Side-chain replacements in a nanobody against ribosomal protein uS10

The starting design was a nanobody modelled against the archaeal small ribosomal subunit protein uS10. Its CDR2 loop and the adjoining framework lay along a target strand, while CDR1 and CDR3 reached a neighbouring helix.

Target sequence: MGKAVIKLFSVDIAKLESVCDEIKAIAKKASIDMRGPIPLPTKRLRVPVRKSPCGSGRESYETWEMRVHKRLIDLQVNERALRYIMRIPIPKDVNIEMEILE

Starting nanobody: QVQLVETGGGLVQPGGSLRLSCTASGYIDDDLIANWVRQAPGKGLEWLSGINYGGNRIYYVDSVKGRFTISRDNAKNTLYLQMNSLQPDDTAVYFCARGRGIVYRPGDAEYWGQGTQVTVSS

Predicted starting complex, target first:
Amino acid sequence: MGKAVIKLFSVDIAKLESVCDEIKAIAKKASIDMRGPIPLPTKRLRVPVRKSPCGSGRESYETWEMRVHKRLIDLQVNERALRYIMRIPIPKDVNIEMEILE
Amino acid sequence: QVQLVETGGGLVQPGGSLRLSCTASGYIDDDLIANWVRQAPGKGLEWLSGINYGGNRIYYVDSVKGRFTISRDNAKNTLYLQMNSLQPDDTAVYFCARGRGIVYRPGDAEYWGQGTQVTVSS
């Protein structure tokens, strides 16, 4: 095993940080090198939402903003560390994308 | 009894795209990772990508990151691999597999599909 690049993102920064802390704890326990968590730019998603169409018959809109917080972690991994990371219970609103470099 | 059936393979020109599907019959434990694995002629198994049941944990080998996209539709019991920018060295039999982690060898998966041939040739 070589290196893993882990991208984590969520609208809930507290849950995101909790998952990052669990990954850090696994890296320390397994004595593997870790860089990060590096905060990446927050993605802002703007969603136009139709308000009520009643009354005048003109459509009106309001904008809802969703902020997606992102973190990047680089690890030097082995099979044991990957097993522990894959066993971390991840909340549904935290997303993980992992790239494994051979 | 669980069966995995891959479809969507075929012949494609370099730079082309294919979308592989893998439909499961029967119940598969939600804790298993759905994987795509390939085997080129005369070579061993190469793990490509994995996704958990919830779809919020996605894994790629670096050689396919950015070109291949894994996804799943749990309502249809189907796993997908969208393959873009295909090159001749992507020629292989592609298998779907279910295991408790990343599938590097046959024993790592509890369920295997039959494989579908992908040929990239000019």
């Amino acid at each position: 095993m070589g290196k893993a690049v882990i991208k984590l993102f969520s609208v809930d920064i507290a849950k995101l940080e909790s998952v990052c802390d669990e990954i850090k704890a696994i890296a320390k326990k397994a004595s593997i090198d870790m860089r990060g968590p590096i905060p990446l730019p927050t993605k802002r998603l703007r969603v136009p939402v139709r308000k009520s169409p009643c009354g005048s018959g003109r459509e009106s809109y309001e904008t809802w903003e969703m902020r997606v917080h992102k973190r990047l972690i680089d690890l030097q991994v082995n099979e044991r560390a990957l097993r522990y990371i894959m066993r971390i219970p991840i909340p549904k609103d935290v997303n993980i994308e992992m790239e494994i470099l051979e | 009894q669980v069966q995995l059936v891959e479809t969507g393979g075929g012949l494609v020109q370099p730079g082309g795209s294919l979308r592989l599907s893998c439909t499961a019959s029967g119940y598969i434990d939600d804790d298993l990772i759905a994987n795509w694995v390939r085997q080129a002629p005369g070579k061993g198994l190469e793990w490509l990508s994995g996704i958990n049941y919830g779809g919020n944990r996605i894994y790629y080998v670096d050689s396919v990151k950015g070109r291949f996209t894994i996804s799943r539709d749990n309502a249809k019991n189907t796993l997908y691999l969208q393959m873009n920018s295909l090159q001749p060295d992507d020629t292989a039999v592609y298998f779907c597999a279910r295991g408790r982690g990343i599938v590097y060898r046959p024993g790592d998966a509890e369920y295997w599909g039959q494989g579908t041939q992908v040929t990239v040739s000019s």

Residues are numbered sequentially along each chain, not by an antibody scheme. Binder Asn56, Ile58, Tyr60 and Asp62 made backbone hydrogen bonds with target Ile96, Met98 and Ile100. Binder Ile33, Arg57, Tyr59 and Ile102 gathered around Met86 on the target helix, and binder Arg105 formed a salt bridge with target Glu79.

All structures and effects on binding described here were computed, not measured. Each step made replacements in the best binder so far, called the baseline.

Step 1 changed arginine 57 to methionine in CDR2, and the result was improved predicted binding. Arginine had hydrogen-bonded to the backbone of target Met86 and Ile88 and rested against Met86 and Ile90. Methionine instead met target Ile85 and Ile96. This hydrophobic patch probably suited an uncharged side chain well enough to outweigh the lost hydrogen bonds. Met57 entered the baseline.

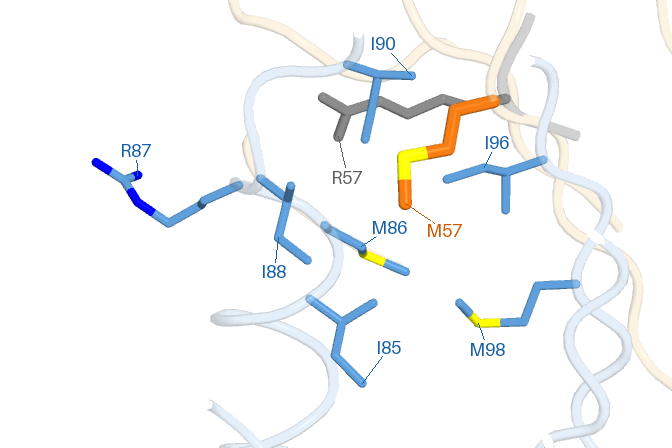
Arginine 57 to methionine near target Ile85, Met86 and Ile96, with the old side chain gray, the new one orange and target residues blue. Throughout, dashed lines are the polar contacts of just the one model drawn; only those that persist from model to model count as bonds in the text.

In step 2, changing tyrosine 59 to glutamine in CDR2 sharply lowered predicted affinity. The ring had covered target Met86 and Met98, and the variant could not be placed reliably. A polar amide was presumably a poor partner for two methionines, and Tyr59 stayed.

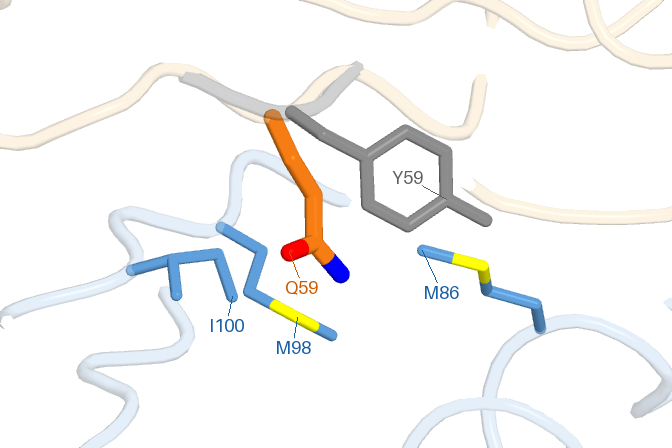
Tyrosine 59 to glutamine, overlaid on the earlier pose beside target Met86 and Met98.

The step 3 variant, asparagine 56 to threonine with isoleucine 58 to leucine, showed poorer predicted binding and was dropped. Both CDR2 positions kept their backbone pairing, and Leu58 touched target Glu97. Thr56 leaned on target Ile90 and Lys92 but lacked asparagine's hydrogen bonds to the backbone of target Pro91 and Val94. That loss was a plausible cause, although neither replacement was tested alone.

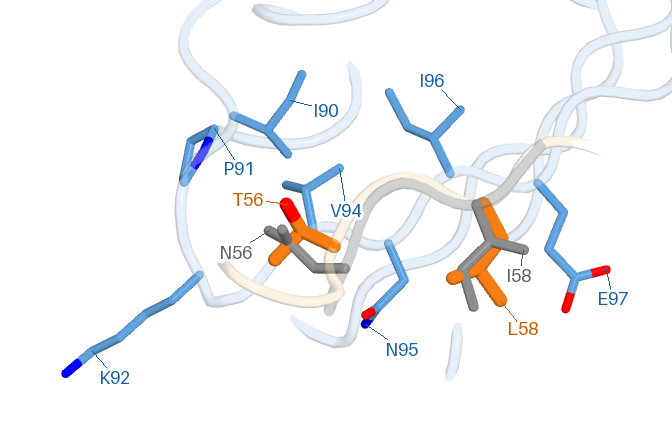
Asparagine 56 to threonine and isoleucine 58 to leucine, near target Pro91, Val94 and Glu97.

For step 4, methionine 57 to asparagine with tyrosine 104 to phenylalanine in CDR3, the computed verdict was far worse. Met57 had contacted target Ile85 and Ile96, and Tyr104 target Glu79. No dependable complex emerged, and the pair was discarded. An amide among isoleucines may have been costly, but the lost tyrosine hydroxyl could also have mattered.

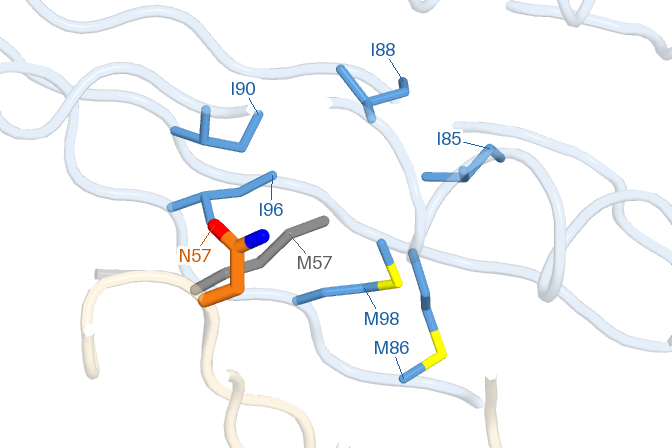
Methionine 57 to asparagine, near target Ile85 and Ile96.

In step 5, the binder bearing isoleucine 102 to leucine and tyrosine 104 to arginine was predicted to hold the target better than the baseline. In CDR3, Leu102 kept the contact with target Met86 and added Leu82, while Arg104 took over the salt bridge to target Glu79 from binder Arg105. Binder Ile33 also regained contact with target Met86. Fuller coverage of the helix may explain the gain, and both replacements were carried forward.

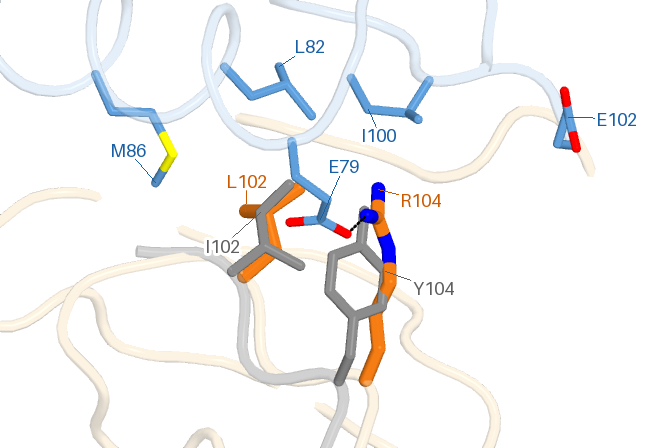
Isoleucine 102 to leucine and tyrosine 104 to arginine, near target Glu79, Leu82 and Met86.

Step 6 combined asparagine 56 to glutamate with arginine 104 to serine, and the upshot was much poorer predicted binding. The pair removed both the amide that bonded to the target backbone and the charge that met target Glu79. With no reliable model, the two effects could not be separated, and the baseline stood.

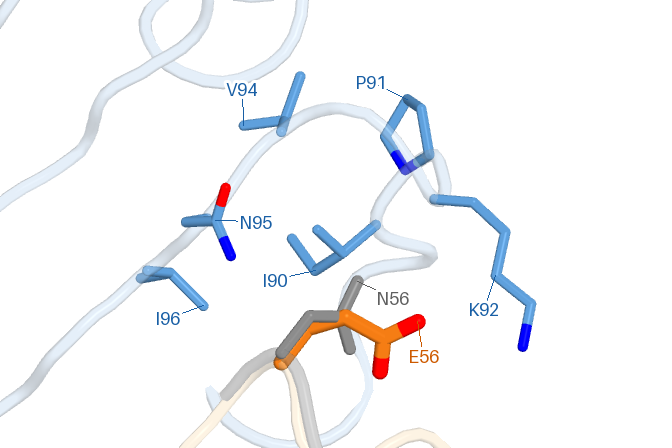
Asparagine 56 to glutamate, near target Pro91 and Val94.

Changing tyrosine 59 to phenylalanine in step 7 left predicted affinity about the same. The ring still lay against target Met86 and Met98, which suggested that the hydroxyl contributed little. The baseline kept tyrosine.

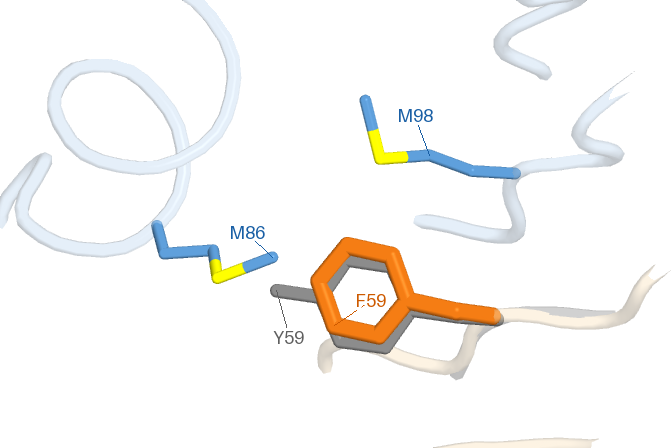
Tyrosine 59 to phenylalanine, beside target Met86 and Met98.

The step 8 variant, arginine 104 to leucine with glycine 107 to aspartate, showed far poorer predicted binding and was set aside. Neither new CDR3 residue made a lasting target contact. The salt bridge to target Glu79 disappeared, and binder Met57 lost touch with target Ile85. Gly107 had made no steady contact either, so the contacts did not reveal what aspartate contributed.

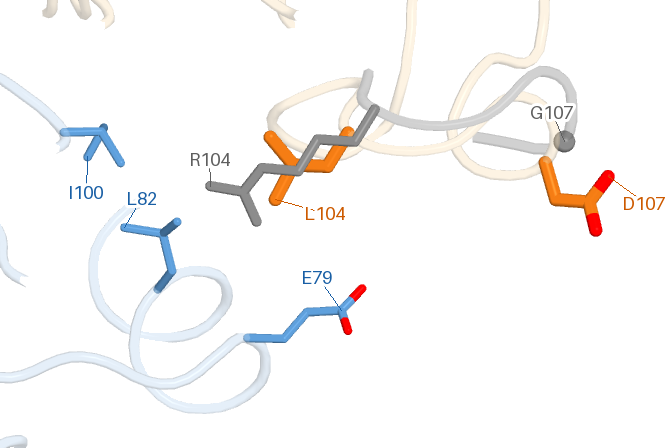
Arginine 104 to leucine and glycine 107 to aspartate, with target Glu79 and Leu82.

For step 9, isoleucine 33 to leucine in CDR1 with leucine 102 to proline, the prediction was no clear difference. Both positions kept their helix contacts, Pro102 added target Glu79, and binder Asp108 gained a salt bridge with target Arg83. The added contacts brought no evident benefit, and neither replacement was kept.

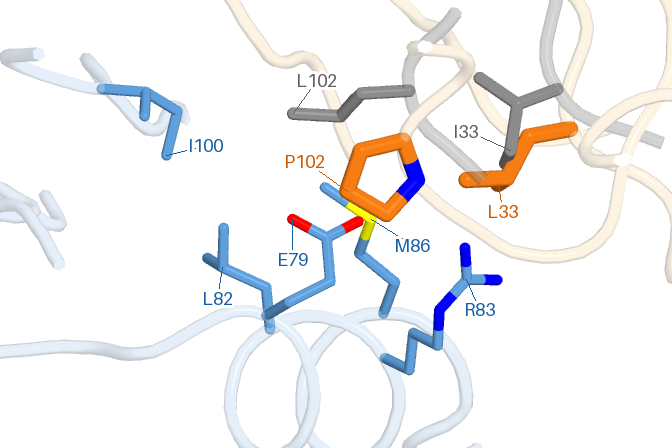
Isoleucine 33 to leucine and leucine 102 to proline, near target Leu82, Arg83 and Met86.

In step 10, the binder carrying tyrosine 59 to isoleucine and arginine 100 to leucine was expected to bind about as well as the baseline, which was retained. Ile59 preserved the contacts with target Met86 and Met98 and reached target Ile100. Binder position 100, in CDR3, merely grazed the target, at Met86 before and Arg87 after. An aliphatic side chain thus seemed able to stand in for the ring, at least in this pairing.

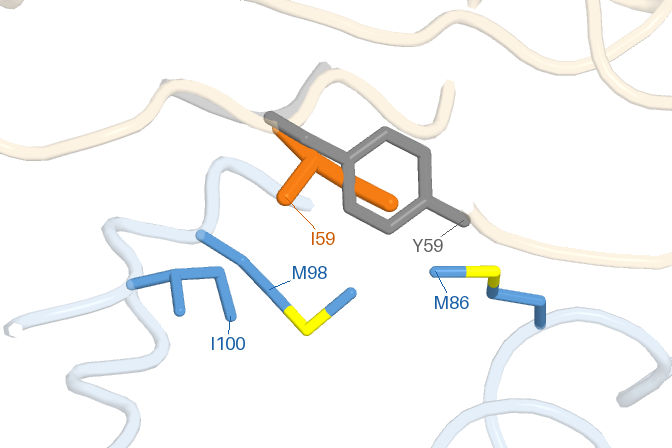
Tyrosine 59 to isoleucine, beside target Met86, Met98 and Ile100.

Step 11 changed tyrosine 59 to aspartate, and the outcome was much poorer predicted binding. The variant had no trustworthy placement and was rejected. Burying a carboxylate against target Met86 and Met98 would strip it of water without supplying a countercharge, a likely reason for the loss.

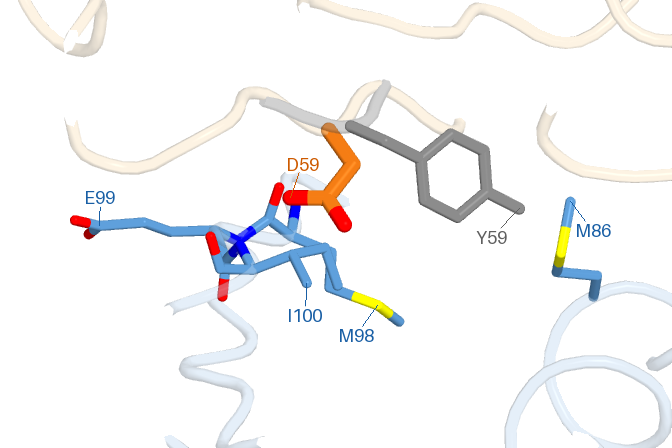
Tyrosine 59 to aspartate, overlaid on the earlier pose near target Met86, Met98 and Glu99.

Introducing asparagine 56 to aspartate together with tyrosine 59 to aspartate in step 12 greatly lowered predicted affinity. The binding position was again uncertain, and neither was kept. Because Asp59 alone had already caused a large loss, this step said little about position 56.

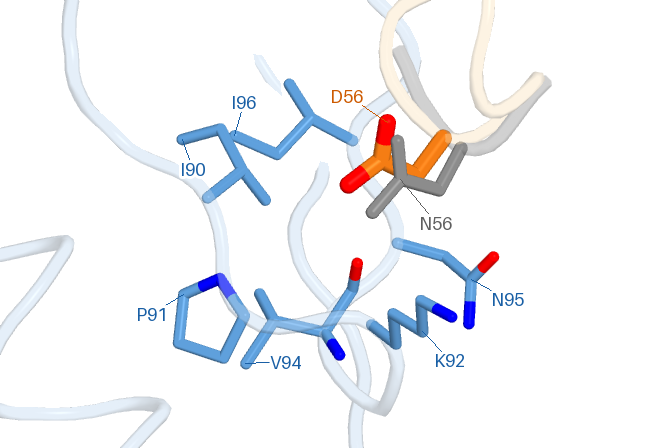
Asparagine 56 to aspartate, overlaid on the earlier pose near target Pro91, Val94 and Ile96.

The step 13 variant, asparagine 56 to methionine with arginine 104 to histidine, showed far weaker predicted binding. It gave no convincing complex and was dropped. Methionine's side chain cannot donate hydrogen bonds to target Pro91 and Val94, and a mostly neutral histidine is a weaker partner for target Glu79, so either could have contributed.

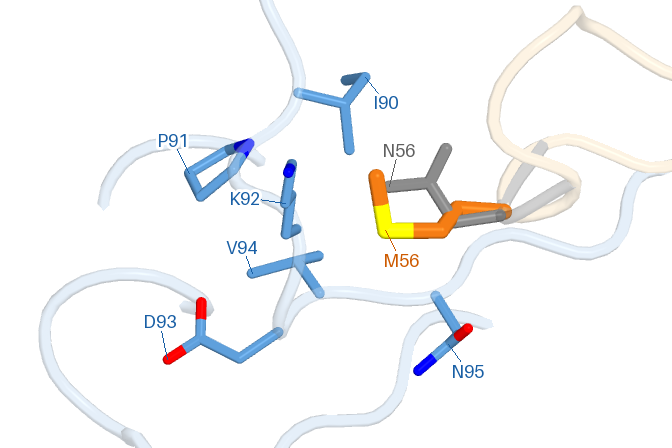
Asparagine 56 to methionine, overlaid on the earlier pose near target Pro91, Lys92 and Val94.

For step 14, methionine 57 to tyrosine, the computed call was far worse, and methionine stayed. Tyrosine hydrogen-bonded to the backbone of target Ile85 and touched Met86, Ile90, Ile96 and Met98, while binder Ile33 lost its contact with target Met86. These contacts did not readily explain so large a drop, though the bulky ring may have crowded the interface.

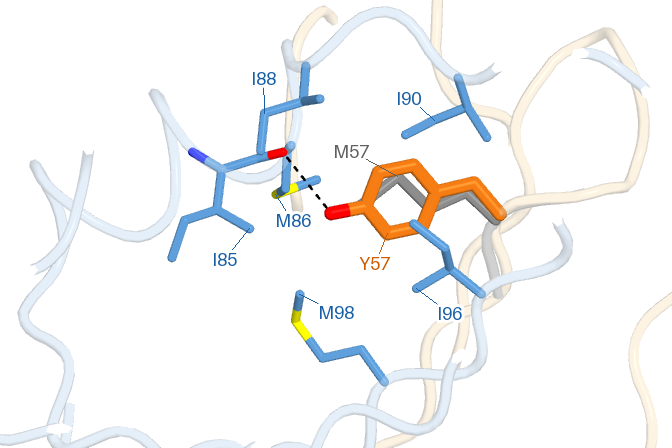
Methionine 57 to tyrosine, among target Ile85, Met86, Ile90 and Ile96.

In step 15, the binder bearing arginine 104 to leucine alone was predicted to hold the target less well than the baseline and was not kept. Leucine only brushed target Met1 and Glu79, and binder Arg105 resumed the salt bridge, apparently without fully compensating. The loss was smaller than in step 8, implying that Asp107 had added a penalty there.

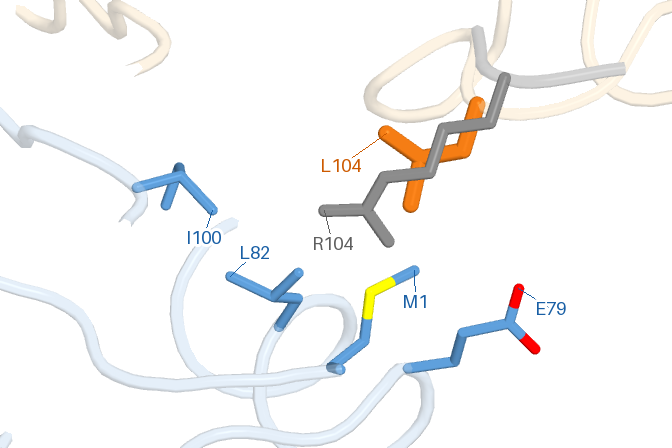
Arginine 104 to leucine, near target Met1 and Glu79.

Step 16 changed methionine 57 to valine, and the result was improved predicted binding. Valine kept the contact with target Ile96 and exchanged Ile85 for Ile90, while binder Arg105 regained its salt bridge with target Glu79. A short, branched side chain may have fitted the hydrophobic patch with less loss of flexibility than methionine. Val57 joined the baseline.

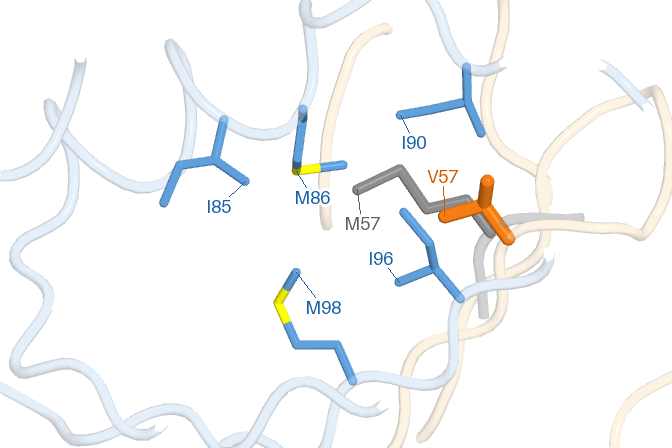
Methionine 57 to valine, among target Ile85, Ile90 and Ile96.

Changing asparagine 56 to glutamate alone in step 17 steeply lowered predicted affinity, and asparagine was retained. No reliable arrangement was found. Asparagine can donate hydrogen bonds to the backbone carbonyls of target Pro91 and Val94, whereas a carboxylate would probably repel them.

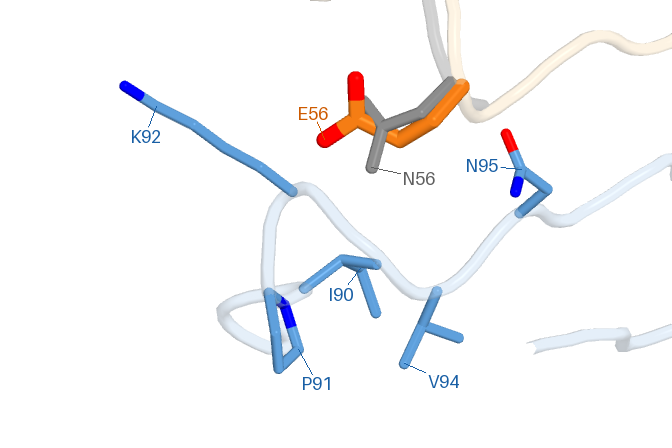
Asparagine 56 to glutamate, overlaid on the earlier pose near target Pro91, Val94 and Asn95.

The step 18 variant, asparagine 56 to aspartate, showed much poorer predicted binding, could not be positioned with confidence and was discarded. Aspartate has nearly the shape of asparagine, so the result pointed to the neutral, hydrogen-donating amide as the feature that suited this target loop.

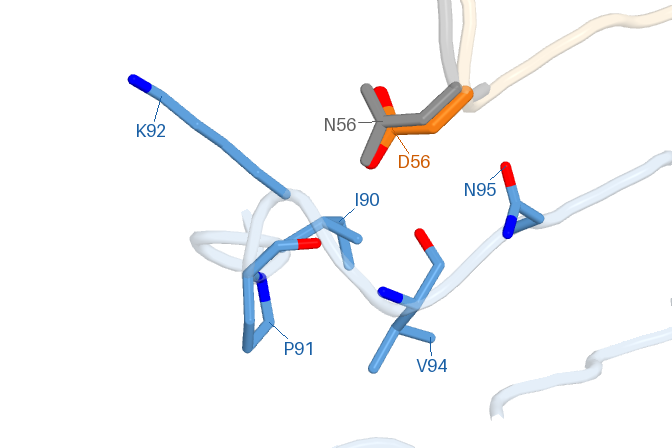
Asparagine 56 to aspartate, overlaid on the earlier pose beside target Pro91, Val94 and Asn95.

For step 19, arginine 104 to tyrosine, the prediction was essentially no difference, and arginine stayed. In this baseline Arg104 only skimmed target Leu82, Ile100 and Glu102, whereas tyrosine hydrogen-bonded to target Glu102. With binder Arg105 now paired with target Glu79, the charge at position 104 appeared dispensable.

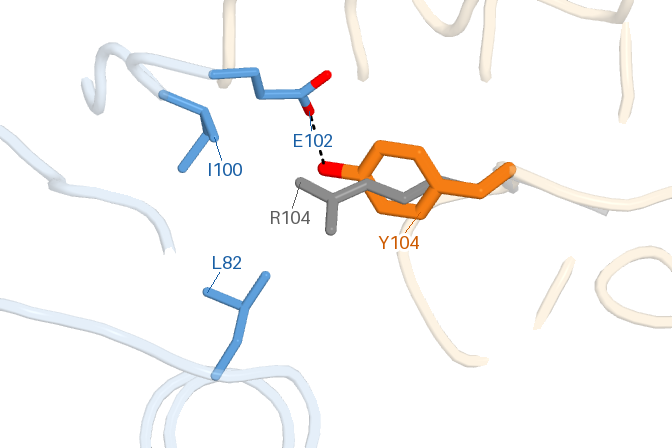
Arginine 104 to tyrosine, near target Leu82, Ile100 and Glu102.

The best design overall came from step 16 and differed from the start by arginine 57 to valine, isoleucine 102 to leucine and tyrosine 104 to arginine. Its predicted binding was far better than that of the starting design, and its interface was modelled with confidence.

Final nanobody: QVQLVETGGGLVQPGGSLRLSCTASGYIDDDLIANWVRQAPGKGLEWLSGINYGGNVIYYVDSVKGRFTISRDNAKNTLYLQMNSLQPDDTAVYFCARGRGLVRRPGDAEYWGQGTQVTVSS

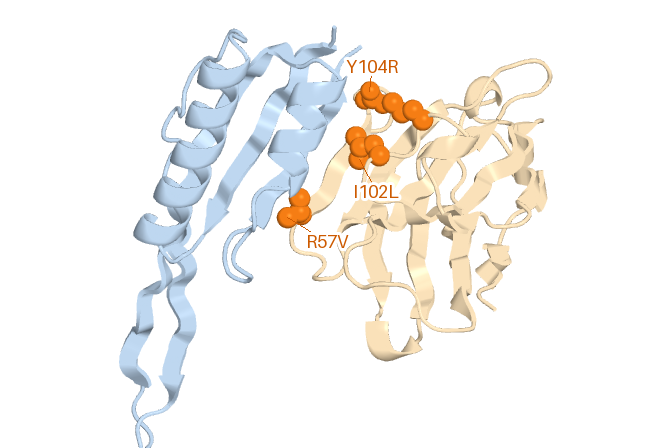
The whole final complex, with the target pale blue, the binder pale orange and the side chains that differ from the start as orange spheres.

Against this target, the predictions favored a binder whose positions 56, 58, 60 and 62 paired through their backbones with the target strand from Ile96 to Ile100. They favored asparagine at binder position 56 to bond with the adjacent loop, a compact hydrophobic residue such as valine at 57, and tyrosine or another sizeable hydrophobic residue at 59 to cover target Met86 and Met98. On the helix, the preferred arrangement placed nonpolar binder residues 33 and 102 against target Met86 and a CDR3 arginine, at 104 or 105, against target Glu79. The predictions argued against acidic residues at binder position 56, a bulky tyrosine at 57, glutamine or aspartate at 59, and leucine at 104, especially alongside aspartate at 107.